The target is a bacterial acetyltransferase: MPALGELRSLAWGGADDGARWAAVLPRSLTWVTAHDGARLVGFVNIAWDGGAHAFLLDTTVHPDWQRRGVGTQLVQAGIRATREHAGVEWLHVDFETHLTAFYAACGFTPTAAGLLRLHP

The starting binder is a nanobody, numbered sequentially along its chain: QVQLQESGGGLVQPGGSLRLSCAASGFTSGIIRSSWVRQAPGEGREWVSSIDHNTDTLYYADSVKGRFTIARDNVKNTLYLLMDSLKSDDTAVYYCARLTLRDNTIYISWGQGTQVTVSS

Modelled complex:
Amino acid sequence: MPALGELRSLAWGGADDGARWAAVLPRSLTWVTAHDGARLVGFVNIAWDGGAHAFLLDTTVHPDWQRRGVGTQLVQAGIRATREHAGVEWLHVDFETHLTAFYAACGFTPTAAGLLRLHP
Amino acid sequence: QVQLQESGGGLVQPGGSLRLSCAASGFTSGIIRSSWVRQAPGEGREWVSSIDHNTDTLYYADSVKGRFTIARDNVKNTLYLLMDSLKSDDTAVYYCARLTLRDNTIYISWGQGTQVTVSS
Repeated sequence: MPALGELRSLAWGGADDGARWAAVLPRSLTWVTAHDGARLVGFVNIAWDGGAHAFLLDTTVHPDWQRRGVGTQLVQAGIRATREHAGVEWLHVDFETHLTAFYAACGFTPTAAGLLRLHP
Repeated sequence: QVQLQESGGGLVQPGGSLRLSCAASGFTSGIIRSSWVRQAPGEGREWVSSIDHNTDTLYYADSVKGRFTIARDNVKNTLYLLMDSLKSDDTAVYYCARLTLRDNTIYISWGQGTQVTVSS
């Protein structure tokens, strides 16, 4: 998981958050990584609470591999992995408006979503 | 690990045609996407075309759409790029790439590249 913190820092900026993922991933339904050789270049998390809904979160692609199909394959692999879990009925994703066509092509139906910042 | 070998590059006049091949060998199970990527001198890598192996959907960069055709032979495990109406801007080293999915991990494998030169 140290490599995941480094990837997220490169892709999103900010401090290396690698240690927090040790707490997150055991609670996830699953996750998908992408590698170029030994190098971690992509990641997506599927969050879940044991019920009928799962959430595709934290899609991260190394800047040097962005716009080269890695993000698409991460999302598609995440969808396939979630479908293998019989108890999950819905996979959710939140996205910025300019990504509407991308997620629609992956099979998501757009719906309204809301975000509330809990700690300013 | 899948091993990839490109062939079919060479020197061609503007307006000419070439067929590139990429033979896959070694551990070839789990291939989910195959791509052609090119790199012109002094430039970054540019995605050219892809096949999604689950849907057989073909994708092309705008710069090559209508001129290039991607195809595959599942029996021979070979990927092709048929390039027509070649222009000097198409001069590059062409790499094949294959994405394999195993145990929720995507692995990117690259060939060594084949040189295409379009020059009068």

All structures and binding changes described here are computed predictions, not measurements.

Problem: Is N54D+T105I likely to harm binding, taking the starting design as the reference?

Solution: No, it is likely beneficial. In CDR2, N54 only grazes target R80, whereas the negatively charged D54 forms a salt bridge with it. In CDR3, I105 gives up threonine's hydrogen bond to target T33 but still rests against target H35. Binder N104 and I108 also gain contacts with target V32 and D36, respectively. The charge pair is a plausible cause, but neither mutation is tested alone. This candidate becomes the reference.

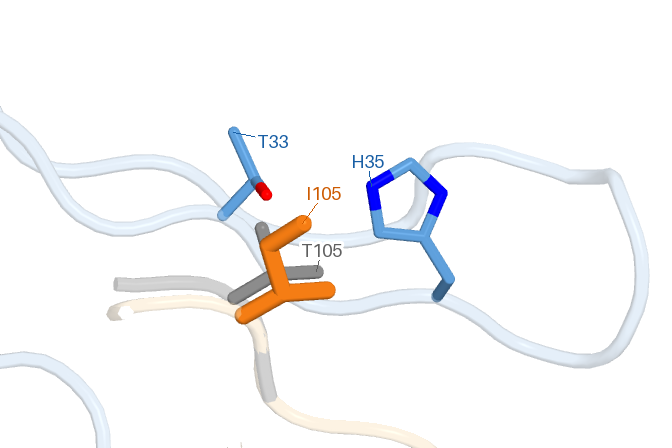
T105I is shown beside target T33 and H35, with the old side chain gray, the new one orange and target residues blue. The close-ups each come from a single predicted structure, whose polar contacts are dashed; the text counts only contacts that most of the models share.

Problem: After N104H, is the binder predicted to bind more or less avidly?

Solution: Apparently neither; predicted binding looks about the same. Like asparagine, histidine at this CDR3 position hydrogen-bonds to target T30 and pairs its backbone with target T33. It trades contact with target V32 for A81 and adds a hydrogen bond to target E84. These exchanges seem to balance, and the reference keeps N104.

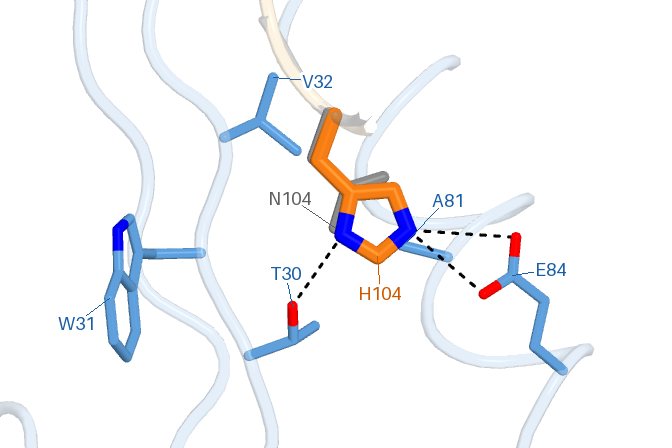
N104H is shown with target T30, V32, A81 and E84.

Problem: How does I32L+I106V alter the way the binder recognises the target?

Solution: Predicted recognition worsens. In the reference, I32 of CDR1 lies against target Q73, while I106 of CDR3 nestles among target V32, A34, Q73 and L74. Valine may underfill that space, or leucine's different branching may fit CDR1 poorly. The candidate cannot be placed reliably on the target, and neither mutation can be singled out. Both are dropped.

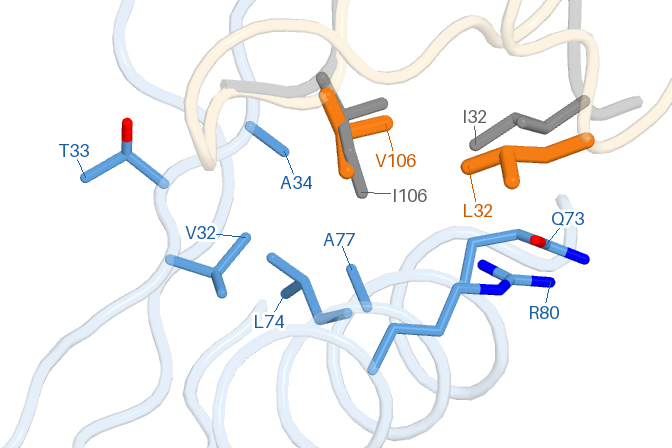
I32L+I106V is shown with target V32, A34, Q73 and L74.

Problem: True or false: N104D would cost the binder some of its binding.

Solution: True, some binding is predicted to be lost. The N104 amide hydrogen-bonds to target T30. Aspartate has a similar shape, but it carries a negative charge and, unlike asparagine or histidine, has no side-chain hydrogen to donate. Either difference could matter, though there is no dependable model of the new contacts. N104 stays.

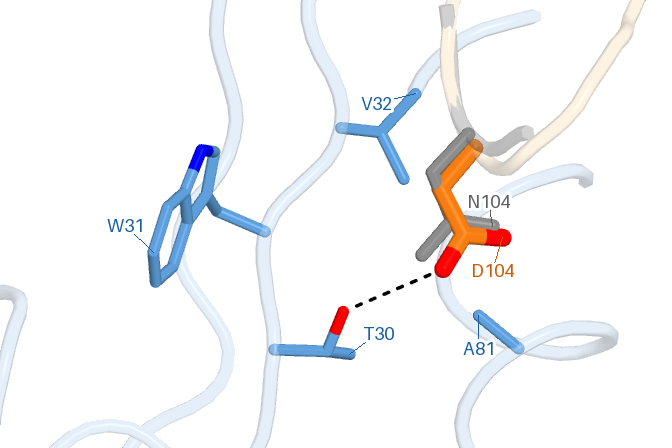
N104D appears beside target T30, W31, V32 and A81.

Problem: Suppose I106Y were present. Would the nanobody become a poorer binder?

Solution: Yes, a far poorer one is predicted. Binder I106 fits between a target strand and helix, while its backbone hydrogen-bonds to target T33 and H35. No convincing bound arrangement emerges with tyrosine, whose ring is probably too bulky for the space and may push the paired backbones apart. The reference is unchanged.

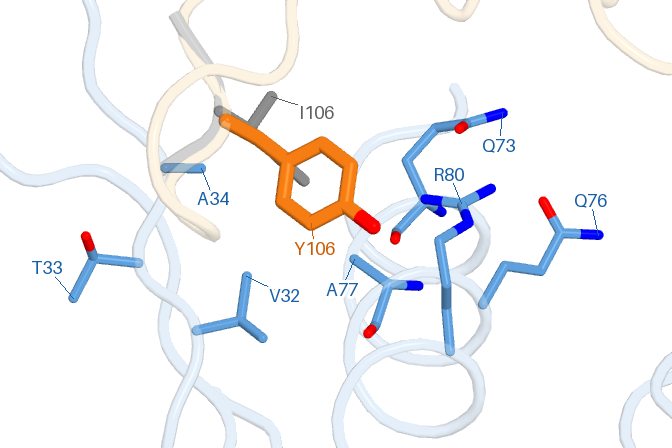
I106Y is overlaid on the reference pose near target V32, A34, Q73 and A77.

Problem: Does I106Q improve complementarity at the interface?

Solution: No, predicted binding worsens sharply. Glutamine brings a polar amide to where isoleucine meets the nonpolar side chains of target V32, A34 and L74. Its own contacts are uncertain, but burying an amide without hydrogen-bond partners is generally costly. Together with tyrosine, it suggests a site suited to a compact hydrophobic residue. I106 is kept.

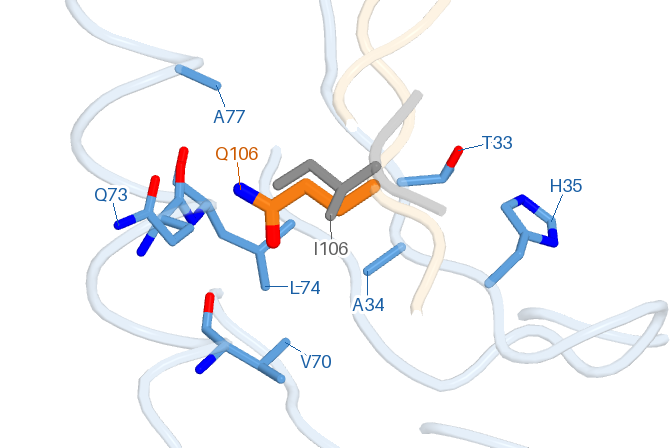
I106Q is overlaid on the reference pose near target A34, V70, Q73 and L74.

Problem: Is N104T likely to be harmful to binding?

Solution: Yes, it is likely harmful. Threonine preserves the backbone pairing with target T33 and the contact with target V32, but loses the hydrogen bond to target T30. Histidine keeps that bond and is tolerated, so reaching T30 appears to be this side chain's main job. The mutation is set aside.

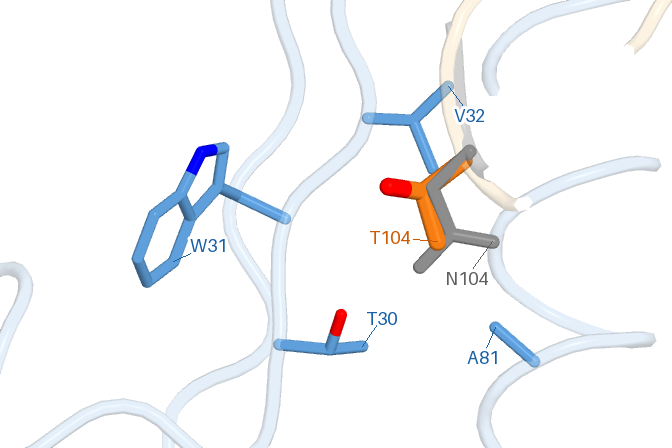
N104T is drawn with target T30, W31, V32 and A81.

Problem: After L101W, is the binder expected to bind more or less avidly?

Solution: Much less avidly, according to the prediction. L101 in CDR3 leans on A77 of the target helix, where a small side chain lets the binder come close. Tryptophan may be too large for that approach, although its placement is too uncertain to confirm a clash. L101 remains.

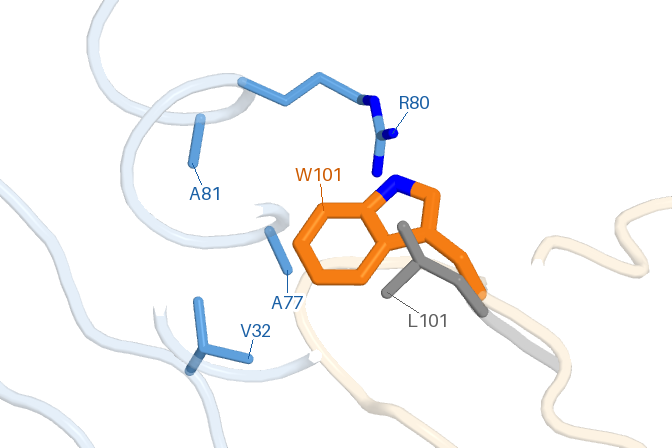
L101W is shown near target V32, A77, R80 and A81.

Problem: How does I105F+I108L alter recognition of the target?

Solution: Predicted recognition worsens greatly. Both CDR3 isoleucines touch target H35; I108 also pairs with that residue's backbone and contacts target D36. Isoleucine branches at its beta carbon, which favors an extended strand, so replacing both may unsettle the pairing. No trustworthy complex is available to test this, and the effects of the two mutations cannot be separated. Neither is carried forward.

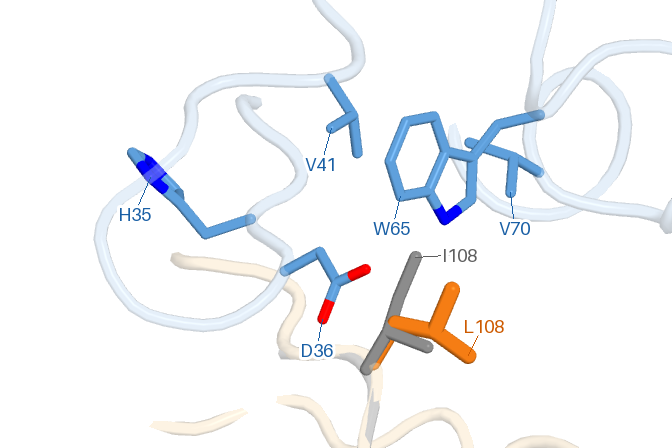
I108L is overlaid on the reference pose beside target H35, D36 and W65.

Problem: True or false: D52G would cost the binder some of its hold on the target.

Solution: True, computed binding falls. D52 in CDR2 only brushes target Q73 and Q76, and the glycine candidate has no well-defined bound position, so contacts do not explain the loss. Glycine might make the loop too flexible. The reference stands.

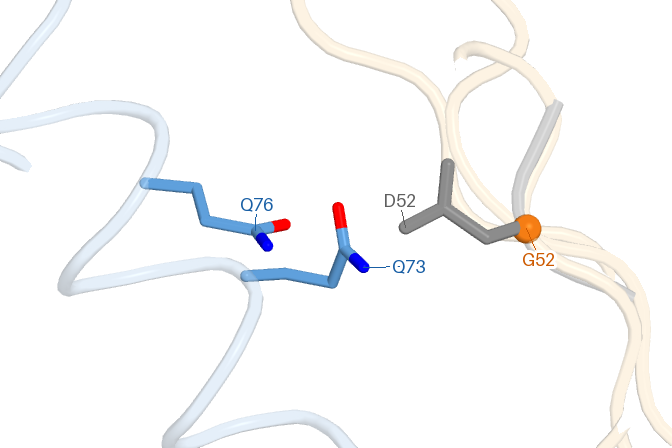
D52G is shown with target Q73 and Q76.

Problem: Suppose D52N were present. Would the nanobody become a poorer binder?

Solution: No, it is predicted to be a better one. Where aspartate makes only glancing contact, N52 hydrogen-bonds to target Q73 and Q76. An amide can both donate and accept hydrogen bonds, which probably suits these glutamines better than a carboxylate does. The backbone of binder I32 also gains a hydrogen bond to target Q73, and binder L101 now touches target R80. D52N joins the reference.

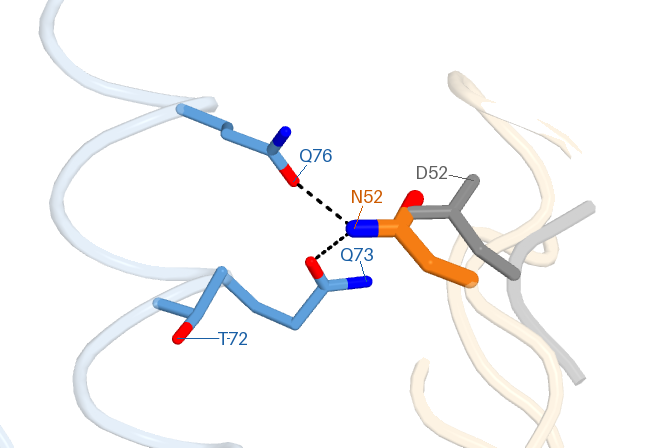
D52N is shown with target T72, Q73 and Q76.

Problem: Does N52Y improve complementarity with the target?

Solution: No, modelled binding becomes far worse. The mutation removes the amide that links to target Q73 and Q76. Tyrosine's hydroxyl sits much farther out, on a rigid ring that probably cannot fit so near the helix, though the prediction leaves its contacts unresolved. N52 is retained.

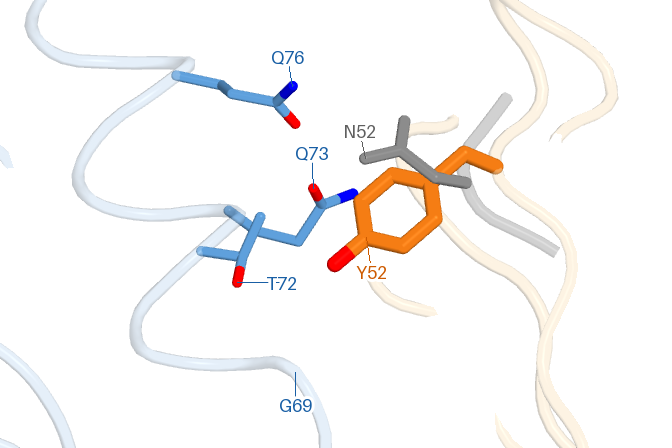
N52Y is overlaid on the reference pose near target G69, T72, Q73 and Q76.

Problem: Is R33K likely to be harmful to binding?

Solution: Yes, it is likely very harmful. R33 in CDR1 lies against target G69 and Q73. Lysine preserves the positive charge yet yields no reliable binding geometry, so charge alone seems insufficient. The broad, flat end of arginine may provide a fit that lysine's slender tip cannot. The reference keeps R33.

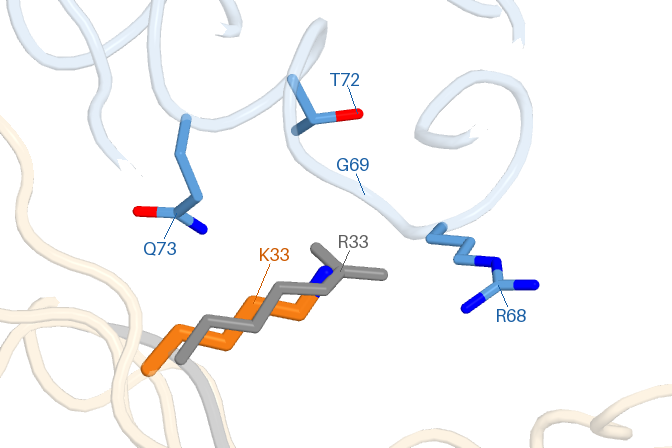
R33K appears beside target R68, G69, T72 and Q73.

Problem: After D54R, should the binder bind more or less avidly?

Solution: Far less avidly, the prediction suggests. Binder D54 forms a salt bridge with target R80 in the reference. Arginine removes that pairing and would bring two positive charges together. Repulsion is a reasonable inference, although where this candidate would sit is unclear. D54 stays.

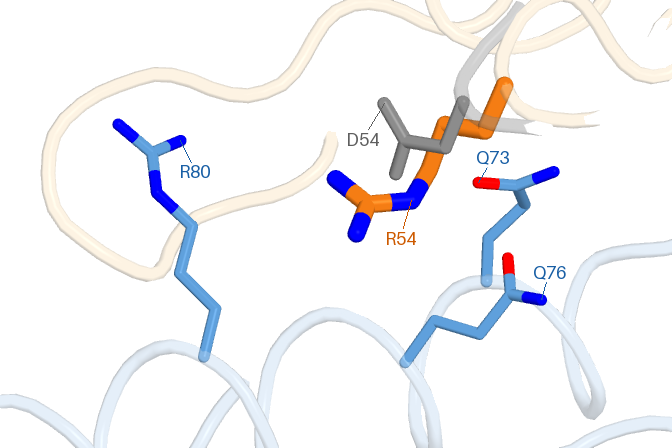
D54R is drawn with target Q73, Q76 and R80.

Problem: How does N52S alter the way the binder recognises the target?

Solution: Predicted recognition worsens severely. Serine is polar, but probably too short to bridge target Q73 and Q76 as N52 does; its contacts cannot be assigned with confidence. Taken with aspartate, glycine and tyrosine, this suggests that the position needs both asparagine's size and its amide. The mutation is dropped.

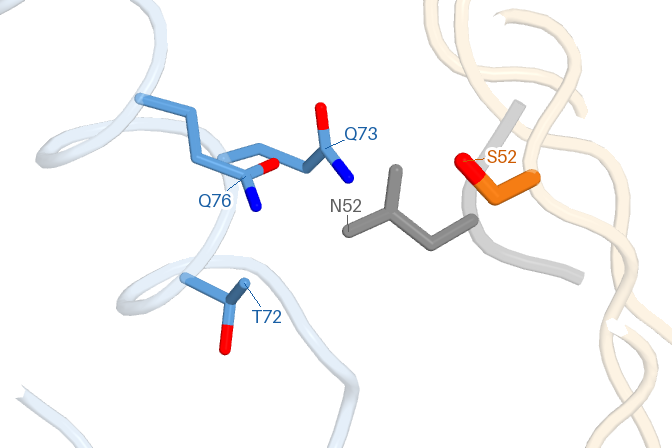
N52S is shown beside target T72, Q73 and Q76.

Problem: True or false: L99M would cost the binder some of its binding.

Solution: False; it is predicted to gain a great deal. L99 in CDR3 contacts target Q73, and methionine keeps that contact while also reaching target V70. Its longer, unbranched chain seems able to cover a hydrophobic spot that leucine misses. This candidate becomes the reference.

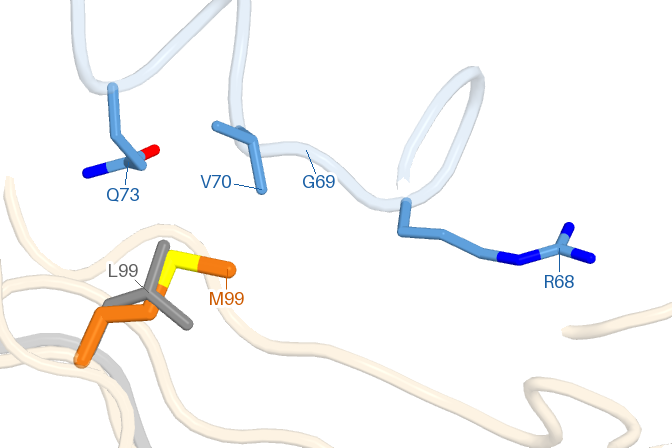
L99M is shown with target R68, G69, V70 and Q73.

Problem: Suppose R33F were present. Would the nanobody become a poorer binder?

Solution: Yes, a poorer one is expected. In the current reference, binder R33 touches target G69 and Q73 and also hydrogen-bonds to Q73. Phenylalanine keeps the packing but cannot make that bond, and binder I32 and N52 lose their hydrogen bonds to Q73 too. New contacts from binder N104 to target V32 and binder Y107 to target H35 apparently do not compensate. A flat ring seems to imitate arginine's shape without supporting the polar network, and R33 is kept.

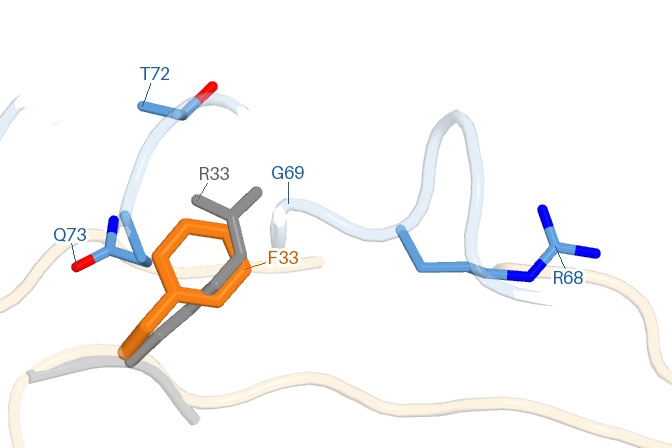
R33F is drawn with target R68, G69, T72 and Q73.

The best design overall carries D52N+N54D+L99M+T105I and is predicted to bind far better than the start, with a confidently modelled interface: QVQLQESGGGLVQPGGSLRLSCAASGFTSGIIRSSWVRQAPGEGREWVSSINHDTDTLYYADSVKGRFTIARDNVKNTLYLLMDSLKSDDTAVYYCARMTLRDNIIYISWGQGTQVTVSS

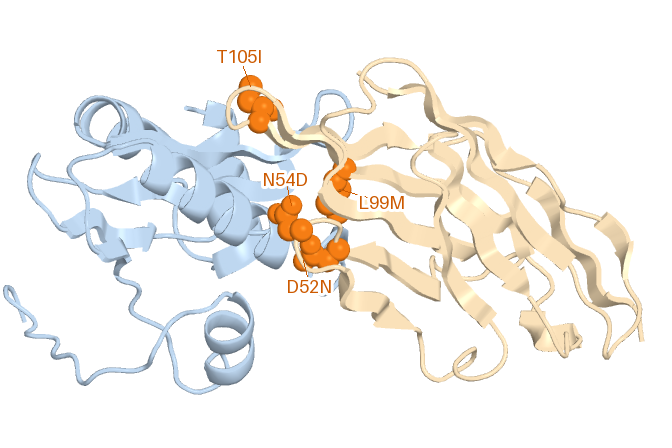
The whole final complex is shown with the target pale blue, the binder pale orange and the side chains that differ from the start as orange spheres.

For this target, the predictions favor a binder whose CDR3 pairs with the strand containing target T33 and H35, through the backbones of binder positions 104, 106 and 108. Position 104 does best with asparagine or histidine, which reach target T30, and position 106 with isoleucine filling the hydrophobic space between strand and helix. Binder I108 and framework W110 meet target D36 and W65, while framework W47 rests on target R68.

Along the helix, target Q73 is the hub, hydrogen-bonded by binder R33, N52 and the I32 backbone. The favored binder side chains are arginine at 33, asparagine at 52, methionine at 99 to reach target V70, and leucine at 101 against target A77. Aspartate at 54 and isoleucine at 105 are supported only as a pair, and the salt bridge to target R80 is not among the final model's contacts.

The predictions argue against large rings at binder positions 52, 101 and 106, glutamine at 106, very small residues at 52, aspartate or threonine at 104, and a positive charge facing target R80. They also disfavor lysine or phenylalanine at 33 and the paired changes I32L+I106V and I105F+I108L, so preserving charge or hydrophobicity appears to be no substitute for matching shape and hydrogen bonding.